The surface that this nanobody covers is a mixed one: a helix on which glutamates alternate with nonpolar residues, the edge of a neighbouring strand, and loops that bring in aromatic, proline and positively charged groups. It belongs to the UPF0102 protein DES40_2278 from Litorimonas, and the sequence shown may be only one domain of it. Every structure and every binding outcome described here is computed, not measured, and whether any of these designs binds in reality is unknown.

Target sequence: MKRRQHFEKEGRKAEARIARYLRLRGYSILAERYKTAEGEIDIIAMKSNIIACVEVKQRANQYAANEAMDWRTEQRIMNAAEIWVEQHFHDLPTDFELRFDLALIVGPVSPFSKVTYLKHAFRPD

Starting nanobody sequence: QVQLQESGGGLVQAGGSLRLSCAASGSTFSIIIMGWYRQAPGKEREFVAGISSRGKIIYADSVKGRFTISRDNDTVYLQMNSLKPEDTAVYYCAAFVLSRDRSITFKPYWGQGTQVTVSS

Backbone model:
Amino acid sequence: MKRRQHFEKEGRKAEARIARYLRLRGYSILAERYKTAEGEIDIIAMKSNIIACVEVKQRANQYAANEAMDWRTEQRIMNAAEIWVEQHFHDLPTDFELRFDLALIVGPVSPFSKVTYLKHAFRPD
Amino acid sequence: QVQLQESGGGLVQAGGSLRLSCAASGSTFSIIIMGWYRQAPGKEREFVAGISSRGKIIYADSVKGRFTISRDNDTVYLQMNSLKPEDTAVYYCAAFVLSRDRSITFKPYWGQGTQVTVSS
Repeated sequence: MKRRQHFEKEGRKAEARIARYLRLRGYSILAERYKTAEGEIDIIAMKSNIIACVEVKQRANQYAANEAMDWRTEQRIMNAAEIWVEQHFHDLPTDFELRFDLALIVGPVSPFSKVTYLKHAFRPD
Repeated sequence: QVQLQESGGGLVQAGGSLRLSCAASGSTFSIIIMGWYRQAPGKEREFVAGISSRGKIIYADSVKGRFTISRDNDTVYLQMNSLKPEDTAVYYCAAFVLSRDRSITFKPYWGQGTQVTVSS
């Protein structure tokens, strides 16, 4: 119980840190913890015509952080993104593009944690 | 990638009907949503109707009950009934595509448009 609550609290801290990171870079946060029956997206954010679907990862050390995103997690993010686009495409700029990103924090989460942010993290088939 | 060709536009009297078609070609298996937008002179392009590959349909409030969108494979149709002068616009077909070129992304592709003119 306490270990699960600790991991949930750290996950919420990591997502909050990344949301702040994105806001400081000019993004508007459109959704946090967007969940569907077919998958989930940690953060959906928008800057200009770009919609960033962001997966947030926090790892204790750099060794653990070198893990590649697994294919199953990638598919769930894409499934959720399709559902989100179906619900919102008609209210988006007509030149919108949706991008899949990875945001990583190594070590304990703080307001000053270094963020490694990878645009276009889903590569290639 | 994806090419879209609209057809079916023209001149019609108010109260009349028109049926627009848009055929998609190229890498069409990645099309997630097809739809129609329109642009009147001096106005921004606005949403009209959309249909997803999962069968979800959305209409703009201004056309609900008068327009019907349908899809047969890679062709989308817009049946426009009870047309009004304010429906006068260039109608654009749109396809929202999952692109897999250098990275995985969603983006729209557009047709060249077809003119619909509704006279009083």

In the starting model, CDR1 and CDR2 of the binder lie over the target's helix. Binder Ile32 and Ile33 rest among target Glu82, Val85, Glu86 and Phe89, while binder Arg54 forms salt bridges with target Glu38, Glu82 and Glu86. CDR3 of the binder runs along the strand, with Ile104 against target Met78, Phe100 and Phe122, and Phe106 against target Glu82, Val85 and Leu98. The starting design is the first current lead, and each trial below is compared with the lead of the moment.

Trial 1 makes the mutation Gly50Trp in CDR2. What happens to predicted binding is that it goes down, and the current lead stays. Gly50 only grazes target Phe89, whereas Trp50 lies firmly against it. The whole pose shifts, however: binder Ile33 loses Val85, Tyr37 loses Thr94 and Phe47 loses Phe89, although Arg100 gains a salt bridge with Glu82. The likely reason is size, since a large ring where there was no side chain seems to push neighbouring contacts away.

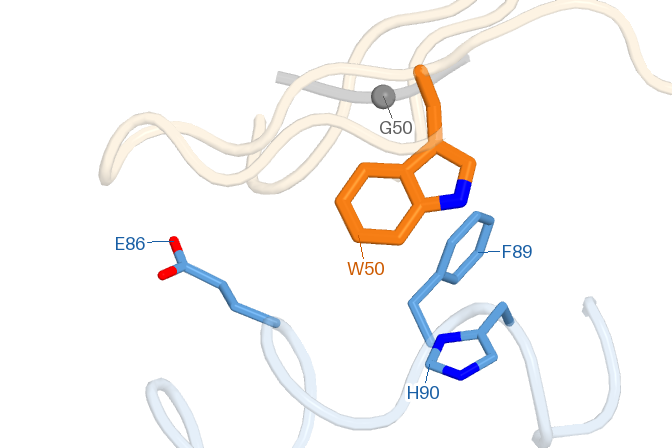
Gly50Trp, with the old side chain in gray, the new one in orange and target residues Glu86, Phe89 and His90 in blue. In every panel, a dashed line is a polar contact in that particular model; only those that persist from model to model count as bonds in the text.

Trial 2 combines Ile33Arg/Ile58His/Ser103Ile/Phe106Met, spread over all three CDRs. The predicted affinity of this variant, set against the current lead, comes out far behind, and the lead is kept. In the lead, Ile33 sits against target Val85, Glu86 and Phe89, Ile58 against His90, Ser103 hydrogen-bonds to His120, and Phe106 fills the space beside Glu82, Val85 and Leu98. The variant yields no structure reliable enough to read new contacts from, so the size of the loss cannot be traced to any one of the four mutations.

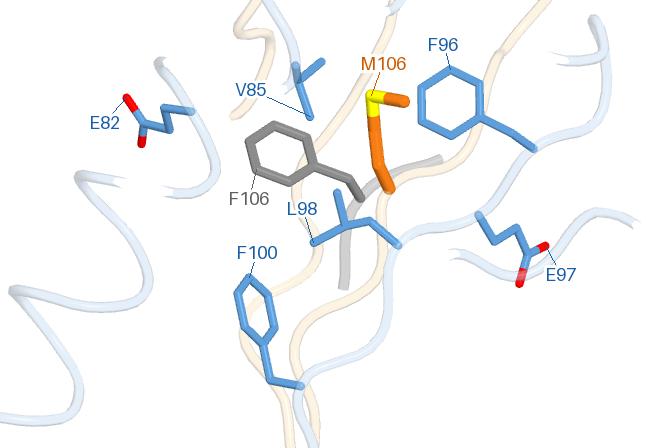
Phe106Met, laid onto the pose of the earlier design, near target residues Glu82, Val85, Phe96, Glu97, Leu98 and Phe100.

Trial 3 combines Ser52Arg in CDR2 with Arg100His/Ser103Gly/Ile104Met in CDR3. With these in place, predicted binding to the target is much weaker than for the current lead, which remains. Arg52 adds a salt bridge to target Glu86, where Ser52 has a hydrogen bond. In CDR3, His100 moves against Asp125, Gly103 gives up the hydrogen bond to His120, and Met104 loses Met78, Phe100 and Phe122 along with a backbone hydrogen bond to Phe122. The inference is that one added charge pair does not make up for a CDR3 that has lost its nonpolar hold, though the mutations are not separated.

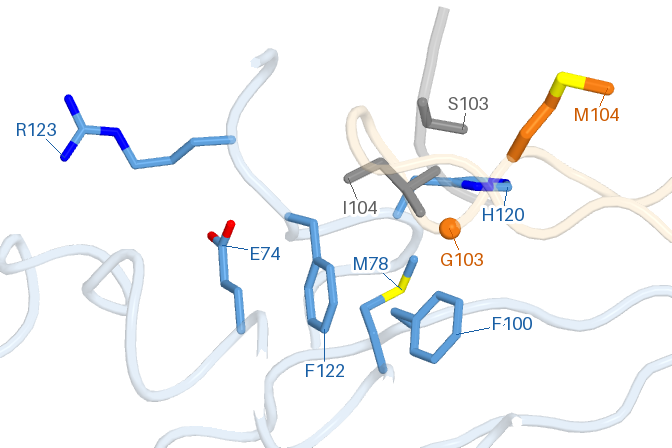
Ile104Met and Ser103Gly near target residues Glu74, Met78, Phe100, His120, Phe122 and Arg123.

Trial 4 pairs Phe96Ser with Ser103Thr, both in CDR3. What happens to predicted binding is that it goes down, so neither mutation is carried forward. Phe96 lies against target Phe89 and Phe96, and Ser96 merely brushes the same two residues. Thr103 still rests on target His120 but no longer hydrogen-bonds to it. A small polar side chain is probably a poor substitute for a large nonpolar one between two aromatic residues, but the pair leaves the share of Ser103Thr open.

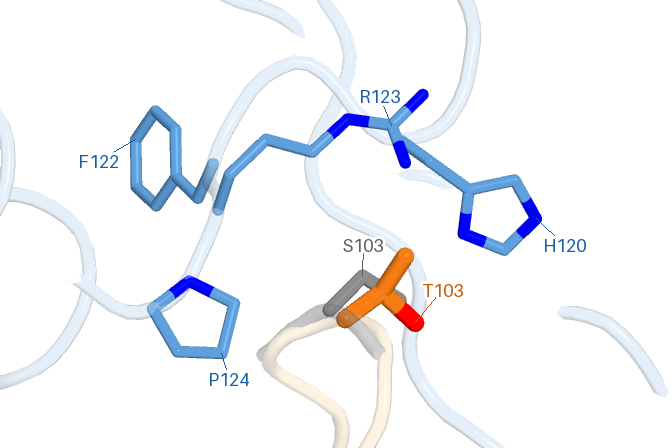
Ser103Thr near target residues His120, Phe122, Arg123 and Pro124.

Trial 5 combines Ile33Val/Arg54Leu/Ile58Asp/Ile104Leu. The predicted affinity of this variant, set against the current lead, comes out far behind, and the lead does not change. Val33 keeps target Glu86 and Phe89 but loses Val85, and Leu104 still finds Met78 and Phe122 while adding Pro124. Leu54 touches Glu86 but has none of the salt bridges that Arg54 makes with Glu38, Glu82 and Glu86, and Asp58 has only marginal contact with Phe89 and His90. Losing a positive charge among three glutamates is a plausible cause, though the set does not isolate it.

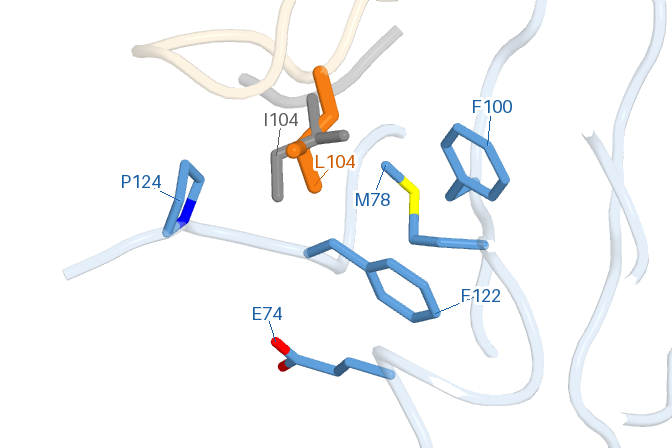
Ile104Leu near target residues Glu74, Met78, Phe100, Phe122 and Pro124.

Trial 6 pairs Arg54Asn in CDR2 with Lys107Asn in CDR3. With both in place, predicted binding to the target is weaker than for the current lead, which stays as it is. Asn54 replaces the salt bridges of Arg54 with a single hydrogen bond to target Glu86, and Asn107 has only slight contact with Glu97, which Lys107 lies against. Binder Ser52 also loses its hydrogen bond to Glu86. Both mutations remove a positive charge facing acidic residues, which probably costs binding, but how the cost divides between them is unknown.

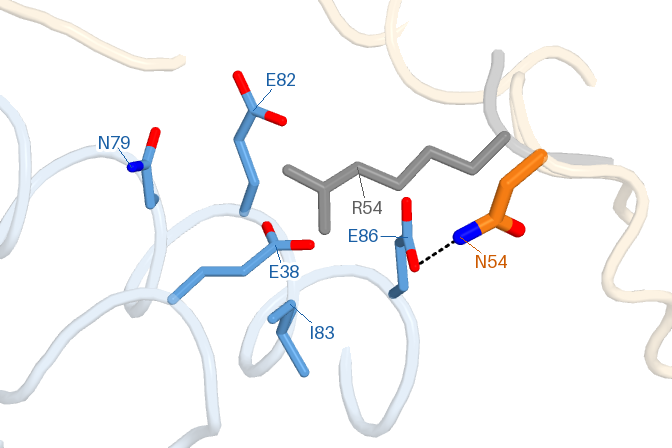
Arg54Asn near target residues Glu38, Asn79, Glu82, Ile83 and Glu86.

Trial 7 makes the single mutation Ser52Ile in CDR2. What happens to predicted binding is that it stays put, and the mutation is not adopted. Ser52 both touches and hydrogen-bonds to target Glu86; Ile52 keeps the touch and loses the hydrogen bond. Nearby, binder Ile58 swaps His90 for Phe89, and Arg45 picks up Thr94. The extra nonpolar bulk may roughly offset the lost polar contact.

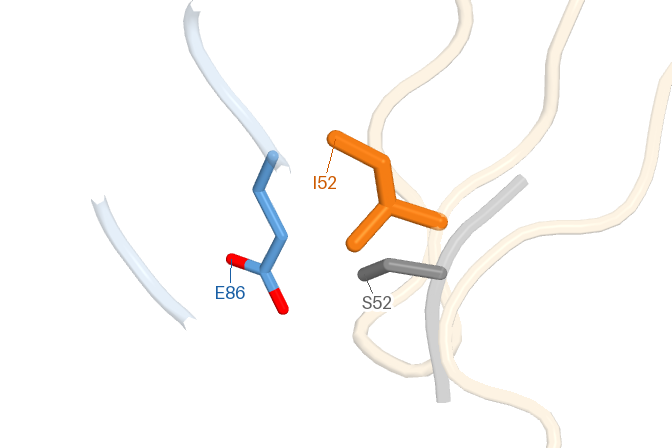
Ser52Ile near target residue Glu86.

Trial 8 makes the single mutation Ile104Met in CDR3. The predicted affinity of the variant, set against the current lead, comes out even, and the lead is retained. Met104 keeps target Met78 and Phe122 but loses Phe100 and the backbone hydrogen bond to Phe122. Elsewhere, binder Leu98 gains Met78 and Glu82, and Arg100 gains a hydrogen bond to Gln75. Methionine is also nonpolar and of similar size, which may be why this patch accepts it here.

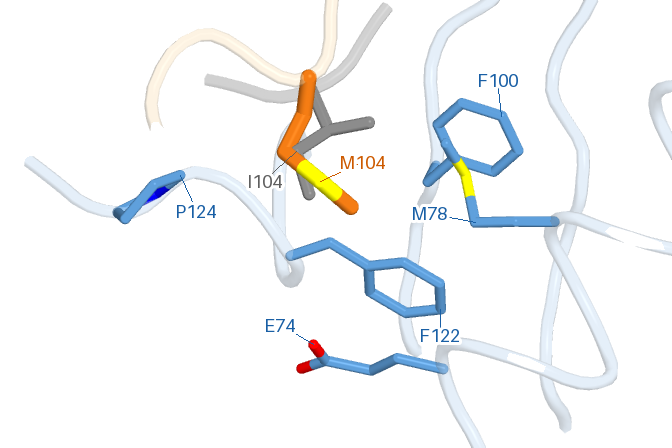
Ile104Met near target residues Glu74, Met78, Phe100, Phe122 and Pro124.

Trial 9 makes the single mutation Ile33Val in CDR1. With it in place, predicted binding to the target is stronger than for the current lead, and the variant becomes the new lead. Val33 itself contacts less, keeping target Phe89 but not Val85 or Glu86. The gains are in CDR3, where binder Thr105 reaches Arg99 and Phe106 reaches Ala81 and Phe100. A slightly smaller nonpolar side chain may let its neighbours settle closer, though the contacts only hint at this.

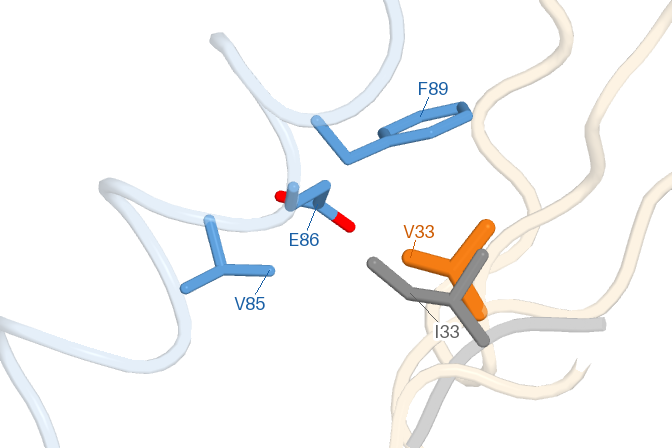
Ile33Val near target residues Val85, Glu86 and Phe89.

Trial 10 combines Ile32Asn/Arg54Lys/Ile58Ala/Pro108Gln on the Val33 lead. What happens to predicted binding is that it goes down by a large margin, and none of the four is kept. Yet Asn32 hydrogen-bonds to target Glu82 and Glu86, Lys54 has a salt bridge with Glu86 in place of the one Arg54 has with Glu38, Ala58 still touches Phe89 and His90, and the Gln108 side chain hydrogen-bonds to the backbone of Phe96. Binder Ser52 loses its hydrogen bond to Glu86, and Ser103 loses His120 altogether. These contacts do not account for so large a drop.

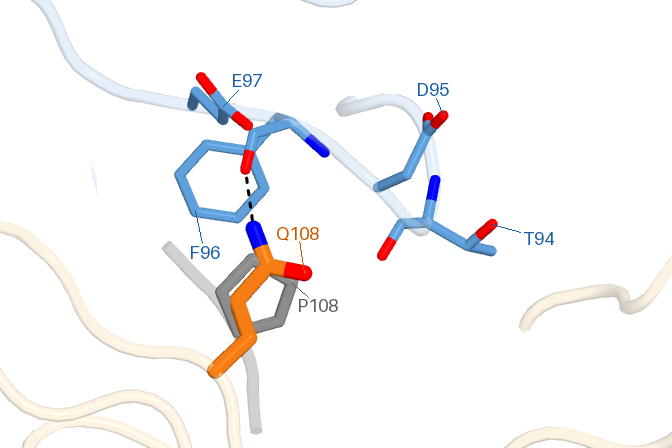
Pro108Gln near target residues Thr94, Asp95, Phe96 and Glu97.

Trial 11 combines Arg102Gly/Ser103Pro/Ile104Ala/Pro108Arg, all in CDR3. The predicted affinity of this variant, set against the current lead, comes out even, and the lead stays. Gly102 has only marginal contact, as Arg102 does. Pro103 touches target His120 and Arg123, without the hydrogen bond that Ser103 makes to His120. Ala104 keeps Phe100 and has a backbone hydrogen bond to Phe122, but loses its hold on Met78 and Arg123. The Arg108 side chain hydrogen-bonds to the backbone of Pro93. Gains at 103 and 108 may balance the smaller side chain at 104, but the set cannot confirm it.

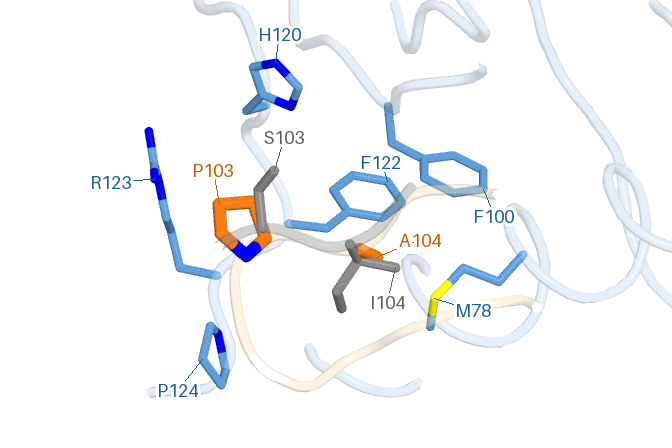
Ile104Ala and Ser103Pro near target residues Met78, Phe100, His120, Phe122, Arg123 and Pro124.

Trial 12 pairs Ile32Ala in CDR1 with Ser103Pro in CDR3. With both in place, predicted binding to the target is stronger than for the current lead, and both are carried forward. Ala32 still touches target Glu82, as Ile32 does, and Pro103 still rests on His120 without a hydrogen bond. Binder Leu98 gains Phe100 and Arg102 gains Pro124, while Thr105 loses Arg99 and Phe106 loses Phe100. Proline's nonpolar ring may suit the face of His120, but the credit cannot be divided between the two mutations.

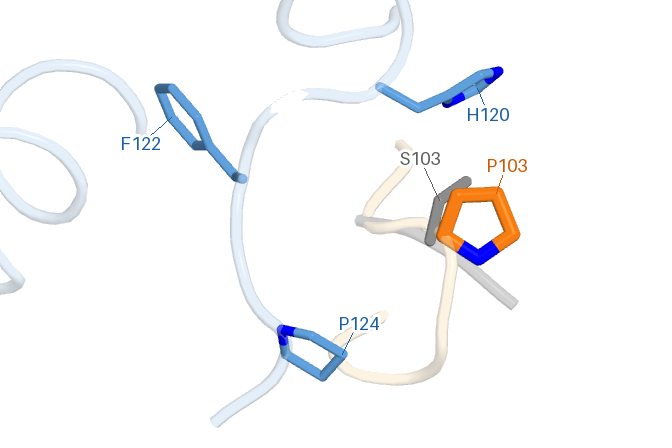
Ser103Pro near target residues His120, Phe122 and Pro124.

Trial 13 makes the single mutation Ser99Asn in CDR3. What happens to predicted binding is that it stays put, and Ser99 is kept. Neither side chain has a lasting contact with the target. Around it, binder Arg100 gains hydrogen bonds to Gln75 and Asn79 and a salt bridge with Glu82, while Pro103 loses His120 and Thr105 loses Glu97. A position that does not touch the target probably has little direct influence, and the shifts nearby seem to cancel.

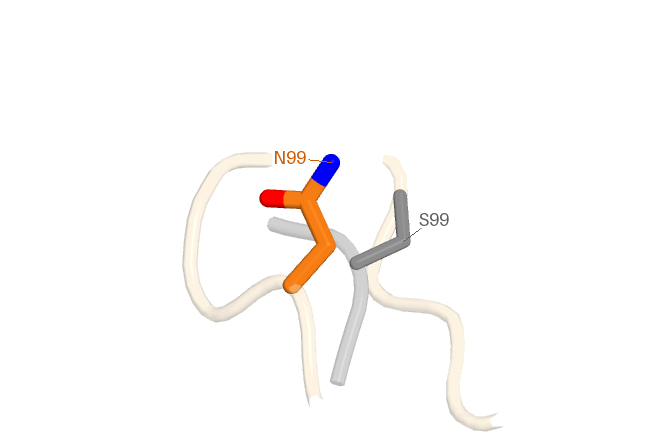
Ser99Asn, with no target residue close enough to be drawn.

Trial 14 combines Ala32Ile in CDR1 with Phe96Leu/Leu98Ile/Arg102Gly in CDR3. The predicted affinity of this variant, set against the current lead, comes out ahead, and all four mutations are carried forward. Ile32 touches target Val85 as well as Glu82, and Leu96 trades Phe89 for Val85 while keeping Phe96. Ile98 and Gly102 contact less than the residues they replace. Elsewhere, binder Pro103 gains Arg123, Thr105 gains Arg99, and Ile104 gains a backbone hydrogen bond to Phe122. More nonpolar contact around Val85 is a reasonable explanation, though the four are not tested apart.

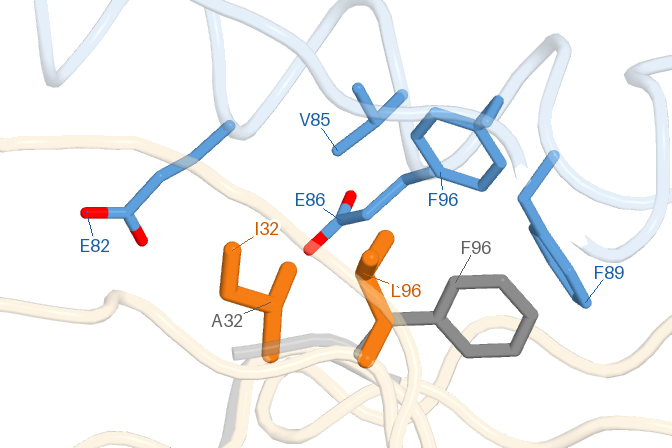
Phe96Leu and Ala32Ile near target residues Glu82, Val85, Glu86, Phe89 and Phe96.

Trial 15 pairs Val33Gly in CDR1 with Gly102Glu in CDR3. With both in place, predicted binding to the target is weaker than for the current lead, so neither is adopted. Val33 lies against target Glu86 and Phe89, and Gly33 has no lasting contact at all. Glu102 does settle against Pro124, but binder Arg54 loses its packing against Glu86 and Phe106 loses Val85. The missing side chain at 33 probably leaves a gap over the helix, though the effect of Glu102 is not separated.

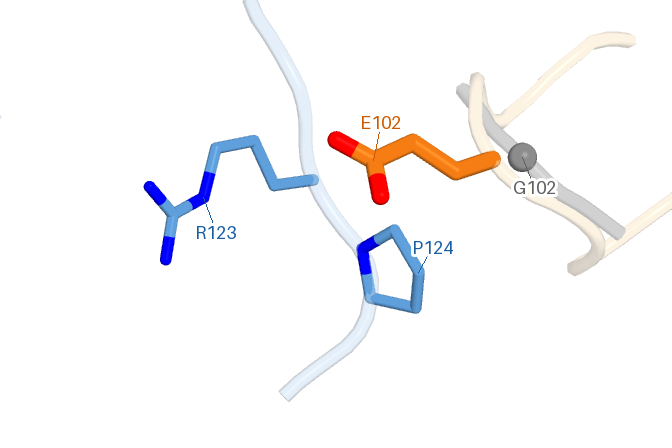
Gly102Glu near target residues Arg123 and Pro124.

The best design overall is the one from trial 14. It differs from the start by Ile33Val/Phe96Leu/Leu98Ile/Arg102Gly/Ser103Pro, and its predicted binding is far stronger than that of the starting design.

Final nanobody sequence: QVQLQESGGGLVQAGGSLRLSCAASGSTFSIIVMGWYRQAPGKEREFVAGISSRGKIIYADSVKGRFTISRDNDTVYLQMNSLKPEDTAVYYCAALVISRDGPITFKPYWGQGTQVTVSS

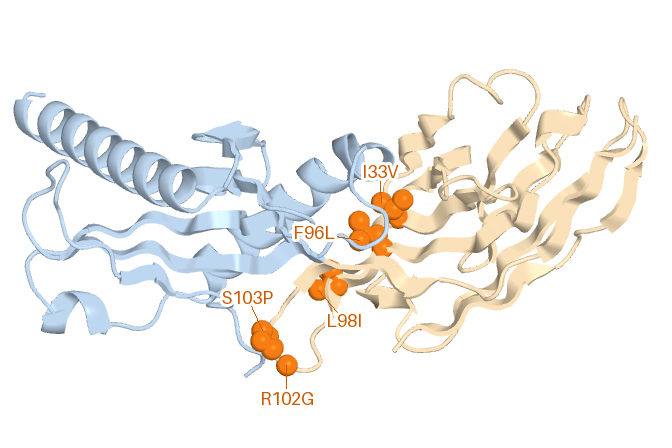
The whole final complex, with the target in pale blue, the binder in pale orange and the side chains that differ from the start as orange spheres.

Taken together, the predictions favor a binder that sets nonpolar side chains between this target's glutamates and keeps positive charge on the glutamates themselves. Over the helix, binder position 33 favors a mid-sized nonpolar residue: valine alone improves on isoleucine, while arginine and glycine appear only in weaker combinations. Position 32 accepts isoleucine or alanine, and position 50 is best left as glycine, since tryptophan alone weakens predicted binding. At position 54, arginine facing Glu38, Glu82 and Glu86 looks valuable. Leucine, asparagine and lysine there all belong to weaker variants, though never alone. Lys107, near Glu97, probably deserves the same care. Ile58, beside His90, is also safest kept, as histidine, aspartate and alanine occur only in much weaker sets.

Along the strand and loops, position 96 favors a nonpolar side chain, leucine or phenylalanine rather than serine. Position 103 favors proline against His120 and Arg123, although its benefit is never isolated. Position 104 should stay nonpolar to meet Met78, Phe100 and Phe122; methionine alone is tolerated. Phe106 has the broadest nonpolar contact of all, and its one replacement, methionine, comes in a failed set, so keeping it is prudent rather than proven. Positions 52 and 99 look more forgiving, each accepting one single mutation without predicted change. What to avoid is bulk at position 50, lost positive charge opposite the glutamates, and small or polar residues where the target offers Val85, Phe89 and Phe96.